# Fitting a minibinder to a bacterial SCP orthologue domain

How do you grip a surface that mixes charged side chains with exposed hydrocarbon and backbone? Burying a polar group costs it its water, while covering a nonpolar patch takes the right shape. This site on a bacterial SCP orthologue domain-containing protein poses both problems, with a basic helix, a mixed strand surface and an N-terminal loop.

Target sequence: MPARLQPADPAAVAAALAHDDRSRAELKLLVKHFLAVLSERAPGASVEVRVPPYAAAQVIPGVRHTRGTPPAVVELDATTWIDLATGRLAWSQAMAEGRVRASGERADLSPHLPLGDAPTTS

Starting binder, 86 residues: MSEEELARRLYEIFVAYLERPGASAPEAYLSQALDEVVERYGLSPEVAARVARRALRLLRRRFGGSPPLEIAQRVYENFRADYGLN

Modelled complex:
């Protein structure tokens, strides 16, 4: 199994967020960074957040089921994930605009967003 | 750790993901696994690409030309694209 995602270097995150036209590597860095922050804030396996092609993580405490029912799934593209994580986009707006594919009753990330305005160490 | 040992370790991680029942998002998880090996062992992009290519040769022996190999191949190609390797 790959090791848990770790938050990226704060300076690298800030640089990538400042750019308007992000490279593939910058998108990957930001996607992984914010998934890592969420994983640290809400560790668990009840929800799988997928941001293809860059990263996925299981997060949020809860009951895991073995009845053939998968965990709740949240799937979205990198731009939407970064906008949600930084607070530029509200969860309800992303859902209303069809920017997020969410399945299962526990596929609501709004209690944990935004991620970028709440430093994990302060 | 040698490039051959790293490739074998990456291969084992890839197999574990590719053979999971009901596997979801295997391309994303394989991409994460490669990135983690790169970071943990301080690999340059060029060395990482060599390690990944060796892991793909092992995967080809195990899976042939089946869909699991195609997923791993895309992960390798995306990694090269991320760092401008040709």
């Amino acid at each position: 199994m790959p090791a848990r995602l770790q938050p990226a270097d704060p300076a690298a995150v800030a640089a990538a967020l400042a750019h308007d036209d992000r490279s593939r590597a910058e998108l990957k860095l930001l996607v992984k960074h914010f998934l890592a922050v969420l994983s640290e804030r809400a560790p668990g396996a009840s929800v799988e957040v997928r941001v293809p092609p860059y990263a996925a993580a299981q997060v949020i405490p809860g009951v895991r089921h073995t009845r053939g029912t998968p965990p709740a799934v949240v799937e979205l593209d990198a731009t939407t994930w970064i906008d949600l994580a930084t607070g530029r986009l509200a969860w309800s707006q992303a859902m209303a605009e069809g920017r997020v594919r969410a399945s299962g009753e526990r596929a609501d990330l709004s209690p944990h967003l935004p991620l970028g305005d709440a430093p994990t160490t302060s | 750790m040698s490039e051959e040992e790293l490739a074998r370790r990456l291969y084992e991680i890839f197999v574990a993901y590719l053979e999971r029942p009901g596997a979801s998002a295997p391309e994303a998880y394989l991409s994460q696994a490669l990135d983690e090996v790169v970071e943990r062992y301080g690999l340059s992009p060029e060395v990482a690409a060599r390690v990944a290519r060796r892991a793909l040769r092992l995967l080809r022996r195990r899976f042939g030309g089946s869909p699991p190999l195609e997923i791993a191949q895309r992960v390798y190609e995306n990694f090269r694209a991320d760092y401008g390797l040709n």

All structures and binding effects here are computed, not measured. Each variant is built on the running best, initially the starting binder, and compared with it.

## Y17R and Y29W

With Y17R and Y29W, interaction with the target is predicted to be strongly disfavoured. Y17 in binder helix 1 rests against target M1 and P2, while Y29 in helix 2 touches target A56 and hydrogen-bonds to E48. The variant has no reliable pose. Losing either the aromatic cover or the hydrogen-bonding hydroxyl could be responsible.

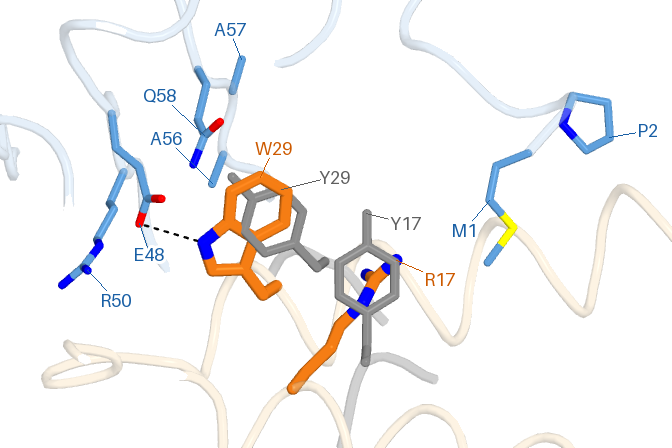
Y29W and Y17R near target M1, P2, E48 and A56, with old side chains gray, new ones orange and target residues blue. The close-ups each come from a single predicted structure, whose polar contacts are dashed; the description keeps to bonds found in a majority of the models.

## D35Y

D35Y renders the binder much less potent in the prediction. D35, on binder helix 2, forms salt bridges with target K28 and K32. Tyrosine is bulky and neutral, and no convincing placement emerges, which suggests these lysines need a carboxylate partner.

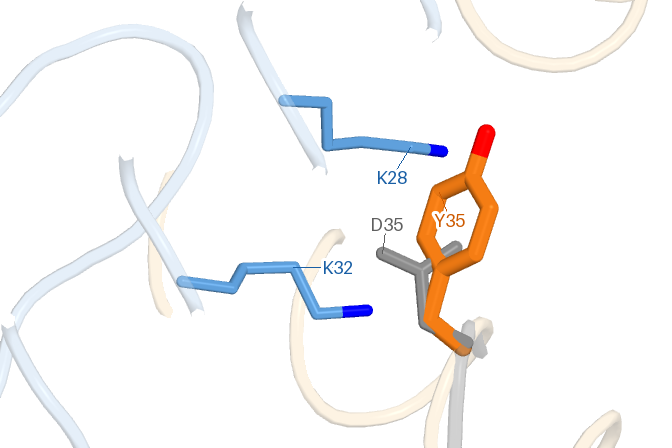
D35Y laid onto the earlier design's pose, beside target K28 and K32.

## D82R

Carrying D82R, the binder forms a far weaker predicted interaction than the running best. D82 in binder helix 4 pairs with target R24 and K28. The variant's pose is uncertain, but putting a positive charge there probably turns attraction into repulsion.

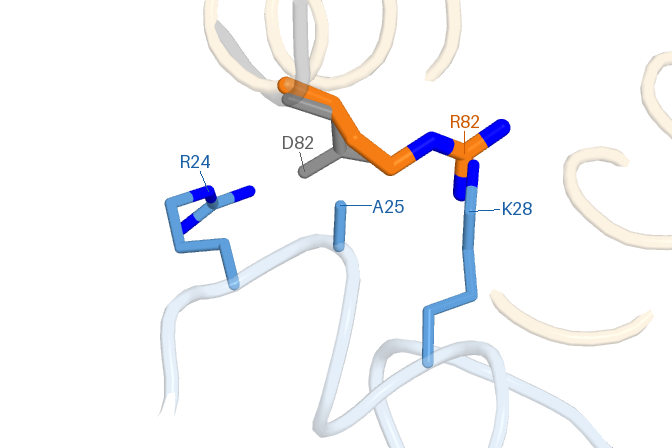
D82R laid onto the earlier design's pose, near target R24, A25 and K28.

## A28L

For A28L, predicted affinity improves greatly over the running best. Alanine at this helix 2 position reaches only target A55, whereas leucine also meets R50, P52, P53 and A56, apparently filling unused space over a largely nonpolar patch. Binder helix 4 gains contacts with the target's basic helix too, although binder S24 loses its hydrogen bond to target R50. A28L is carried forward.

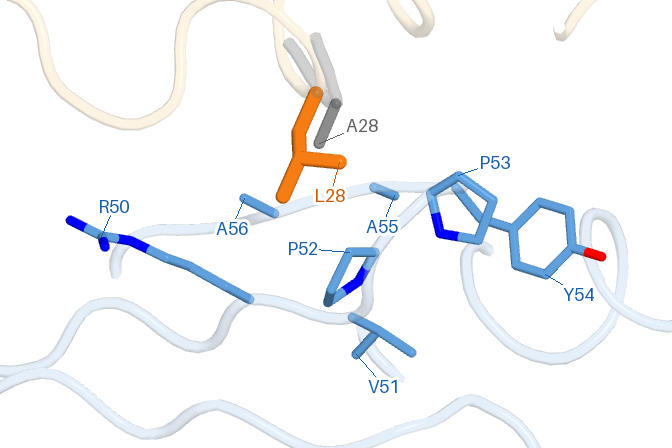
A28L beside target R50, P52, P53, A55 and A56.

## S24M and Y29R

The binder with S24M and Y29R should bind far less avidly than the running best. The binder's loop residue 24 trades a hydrogen bond to target E48 for contact with P71. Binder R29 makes a salt bridge to E48 but lacks the tyrosine's packing against target P2 and A56. The new contacts apparently cannot replace the old, though the mutations' separate effects are unknown.

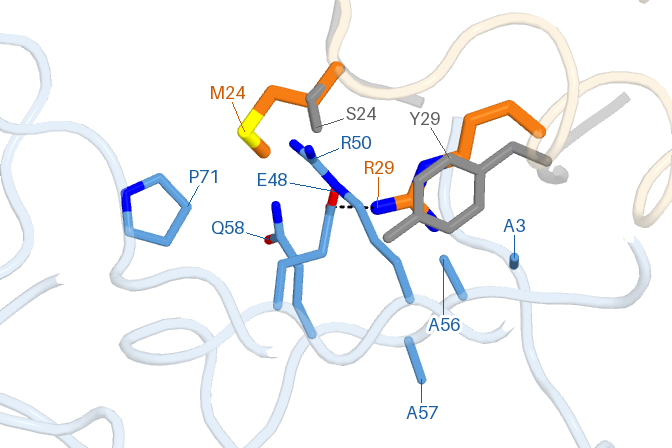
Y29R and S24M near target E48, R50, A56 and P71.

## Q32V and Y83Q

With Q32V and Y83Q in place, the model suggests much worse binding. Q32 in binder helix 2 touches target L5 and A55 and hydrogen-bonds to the A56 backbone, which valine's side chain cannot do. Y83 in helix 4 lies against target A25 and K28. No dependable pose results, and either substitution could be the cause.

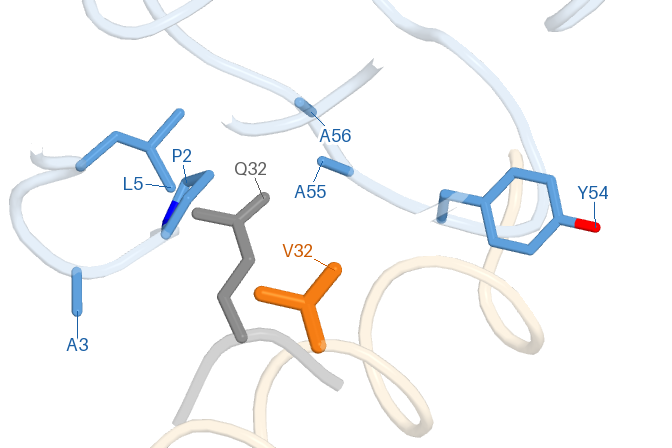
Q32V near target L5, A55 and A56.

## F79Y

Under F79Y, the computed interaction is disfavoured. Both the old and new rings, in binder helix 4, only graze target K28, so the contacts do not explain the decline.

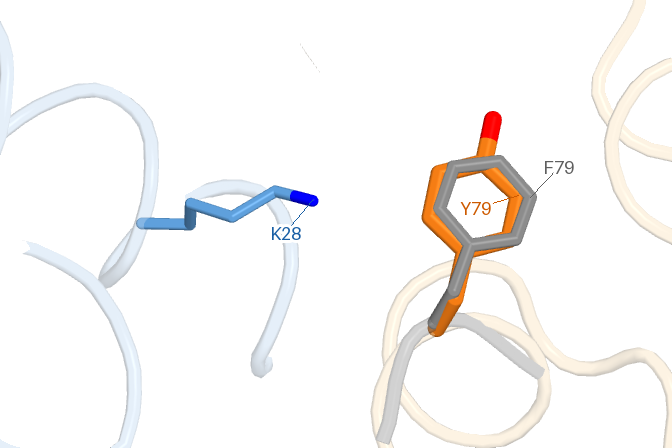
F79Y beside target K28.

## A81E

A81E leaves the binder's predicted potency about the same. Glutamate at this helix 4 position keeps alanine's contact with target R24 and adds a salt bridge. That may earn little because binder D82 already pairs with R24. The mutation is not kept.

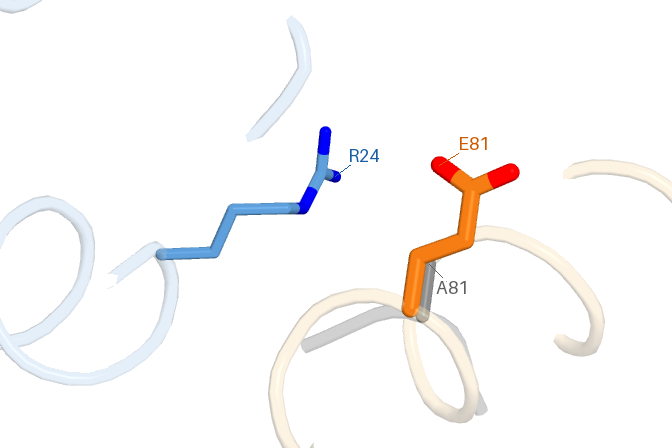
A81E beside target R24.

## E36I

Carrying E36I, the binder has a weaker modelled interaction than the running best. Both side chains touch target A3 from binder helix 2, so the contacts give no clear reason. Isoleucine's lower helix propensity or the lost negative charge might contribute.

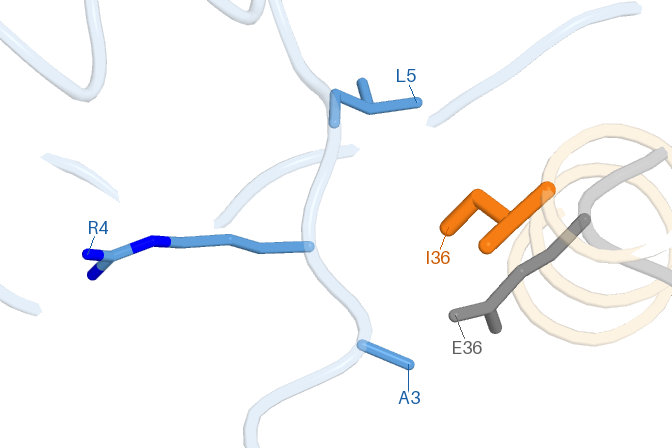
E36I near target A3, R4 and L5.

## Q32L

For Q32L, predicted affinity falls far below the running best, and the pose becomes unreliable. Leucine might seem to suit target L5 and A55, but it cannot replace glutamine's hydrogen bond to the A56 backbone. This single mutation suggests that the binder's amide matters.

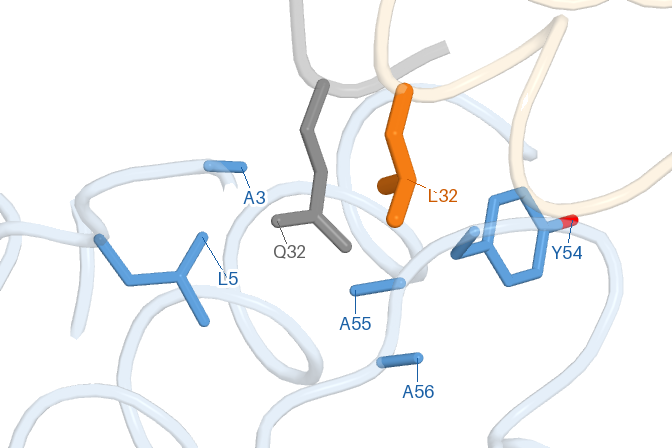
Q32L near target L5, A55 and A56.

## Q32F

The binder with Q32F should bind much less avidly than the running best. Again the model cannot place it with confidence. Phenylalanine adds bulk beside target L5 and A55 but offers the A56 backbone no partner, the likely shortcoming it shares with valine and leucine.

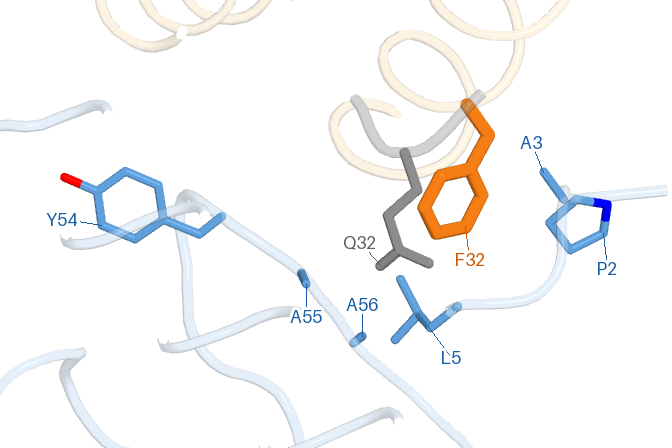
Q32F near target P2, L5, A55 and A56.

## R20E and D82G

With R20E and D82G, the binder is expected to bind far worse. Its loop residue R20 only brushes target M1, and E20 makes no lasting contact. G82 gives up the salt bridges to target R24 and K28, and neighbouring binder Y83 loses its contacts as well. Together with D82R, this points toward position 82, although R20E is never tested alone.

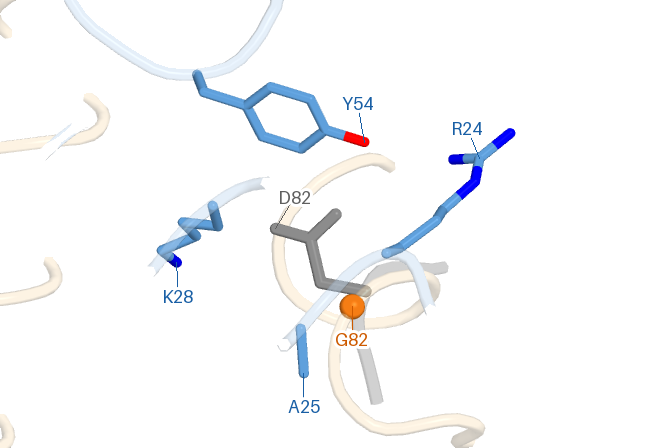
D82G near target R24, A25 and K28.

## A33M and Q73E

With A33M and Q73E, the predicted interaction is favoured. In the running best, A33 of binder helix 2 has no consistent target contact, but methionine reaches target M1 and P2. Binder Y29, Q32 and E36 also gain contacts with those residues. Position 73 in helix 4 makes no stable contact before or after. Better nonpolar packing is a plausible explanation, but an effect of the added charge cannot be excluded. Both mutations are carried forward.

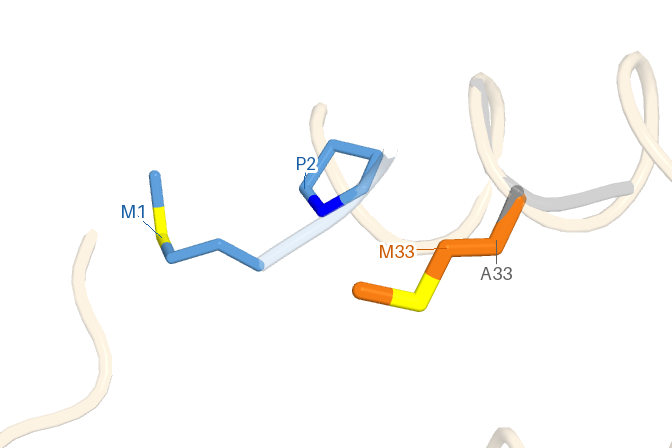
A33M beside target M1 and P2.

## A25L and Y83A

A25L and Y83A render the binder much less potent in the model. Leucine in the binder's loop touches target R50, just as alanine does, while A83 loses the tyrosine's contacts with target A25 and K28. Binder Y17, L28 and Q32 each lose contact too. The missing ring is a reasonable suspect, but leucine could also disturb the fit.

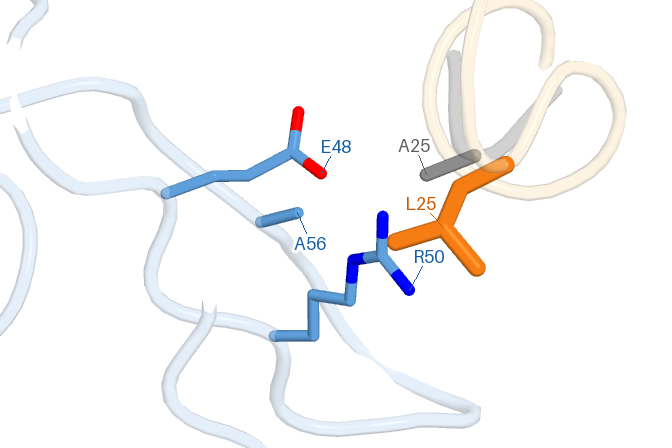
A25L near target E48, R50 and A56.

## Q32N

Carrying Q32N, the binder roughly matches the running best in predicted strength. Asparagine no longer reaches target P2 or L5, but keeps the A55 contact and the hydrogen bond to the A56 backbone. Elsewhere, binder S24 and S31 gain hydrogen bonds while E36 loses one. Set against the nonpolar replacements, this suggests the amide matters more than its reach. Q32 is retained.

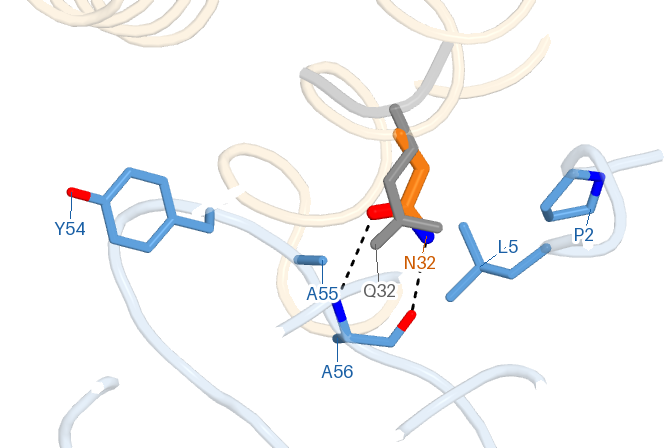
Q32N near target P2, L5, A55 and A56.

## A81I and Y83F

For A81I and Y83F, predicted affinity declines from the running best. Binder I81 touches target R24 as alanine does. F83 keeps its contact with target A25 but not K28, and binder D82 loses its packing against that lysine. The tyrosine hydroxyl may help seat helix 4, though neither mutation is isolated.

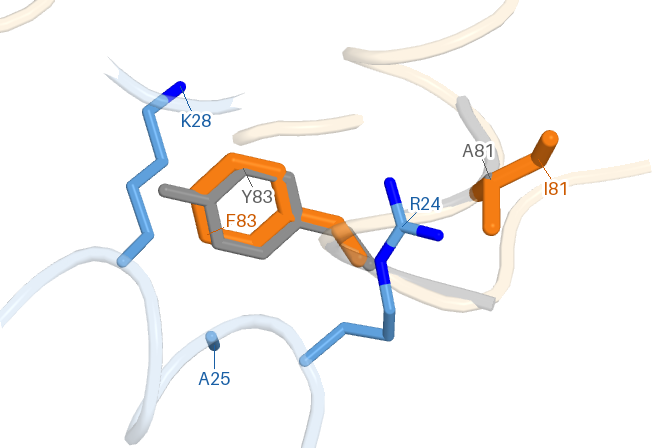
Y83F and A81I near target R24, A25 and K28.

## What this target wants from a binder

The best design carries A28L, A33M and Q73E. It has a confidently modelled interface and is predicted to bind far better than the starting binder.

Final sequence: MSEEELARRLYEIFVAYLERPGASAPELYLSQMLDEVVERYGLSPEVAARVARRALRLLRRRFGGSPPLEIAERVYENFRADYGLN

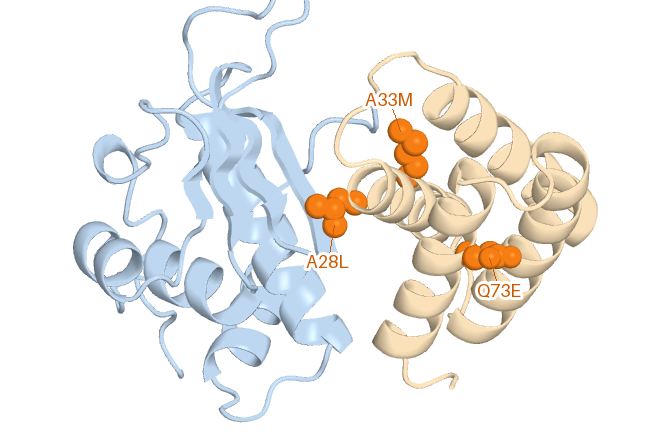
The final complex, with the target pale blue, the binder pale orange and side chains that differ from the start as orange spheres.

The predictions favour nonpolar side chains where a small residue leaves room. The clearest case is binder L28 over target P52, P53, A55 and A56. Binder M33 against target M1 and P2 fits the same idea, though it is only tested alongside Q73E.

They also favour specific polar partners: acids at binder 35 and 82 facing target R24, K28 and K32, and an amide, glutamine or asparagine, at binder 32 for the target's A56 backbone. Binder Y17, S24, Y29 and Y83 look worth keeping, on the weaker evidence of paired mutations.

On these predictions, avoid making position 32 nonpolar, removing or reversing those acids, or introducing E36I or F79Y. An extra salt bridge need not improve predicted binding, as A81E shows.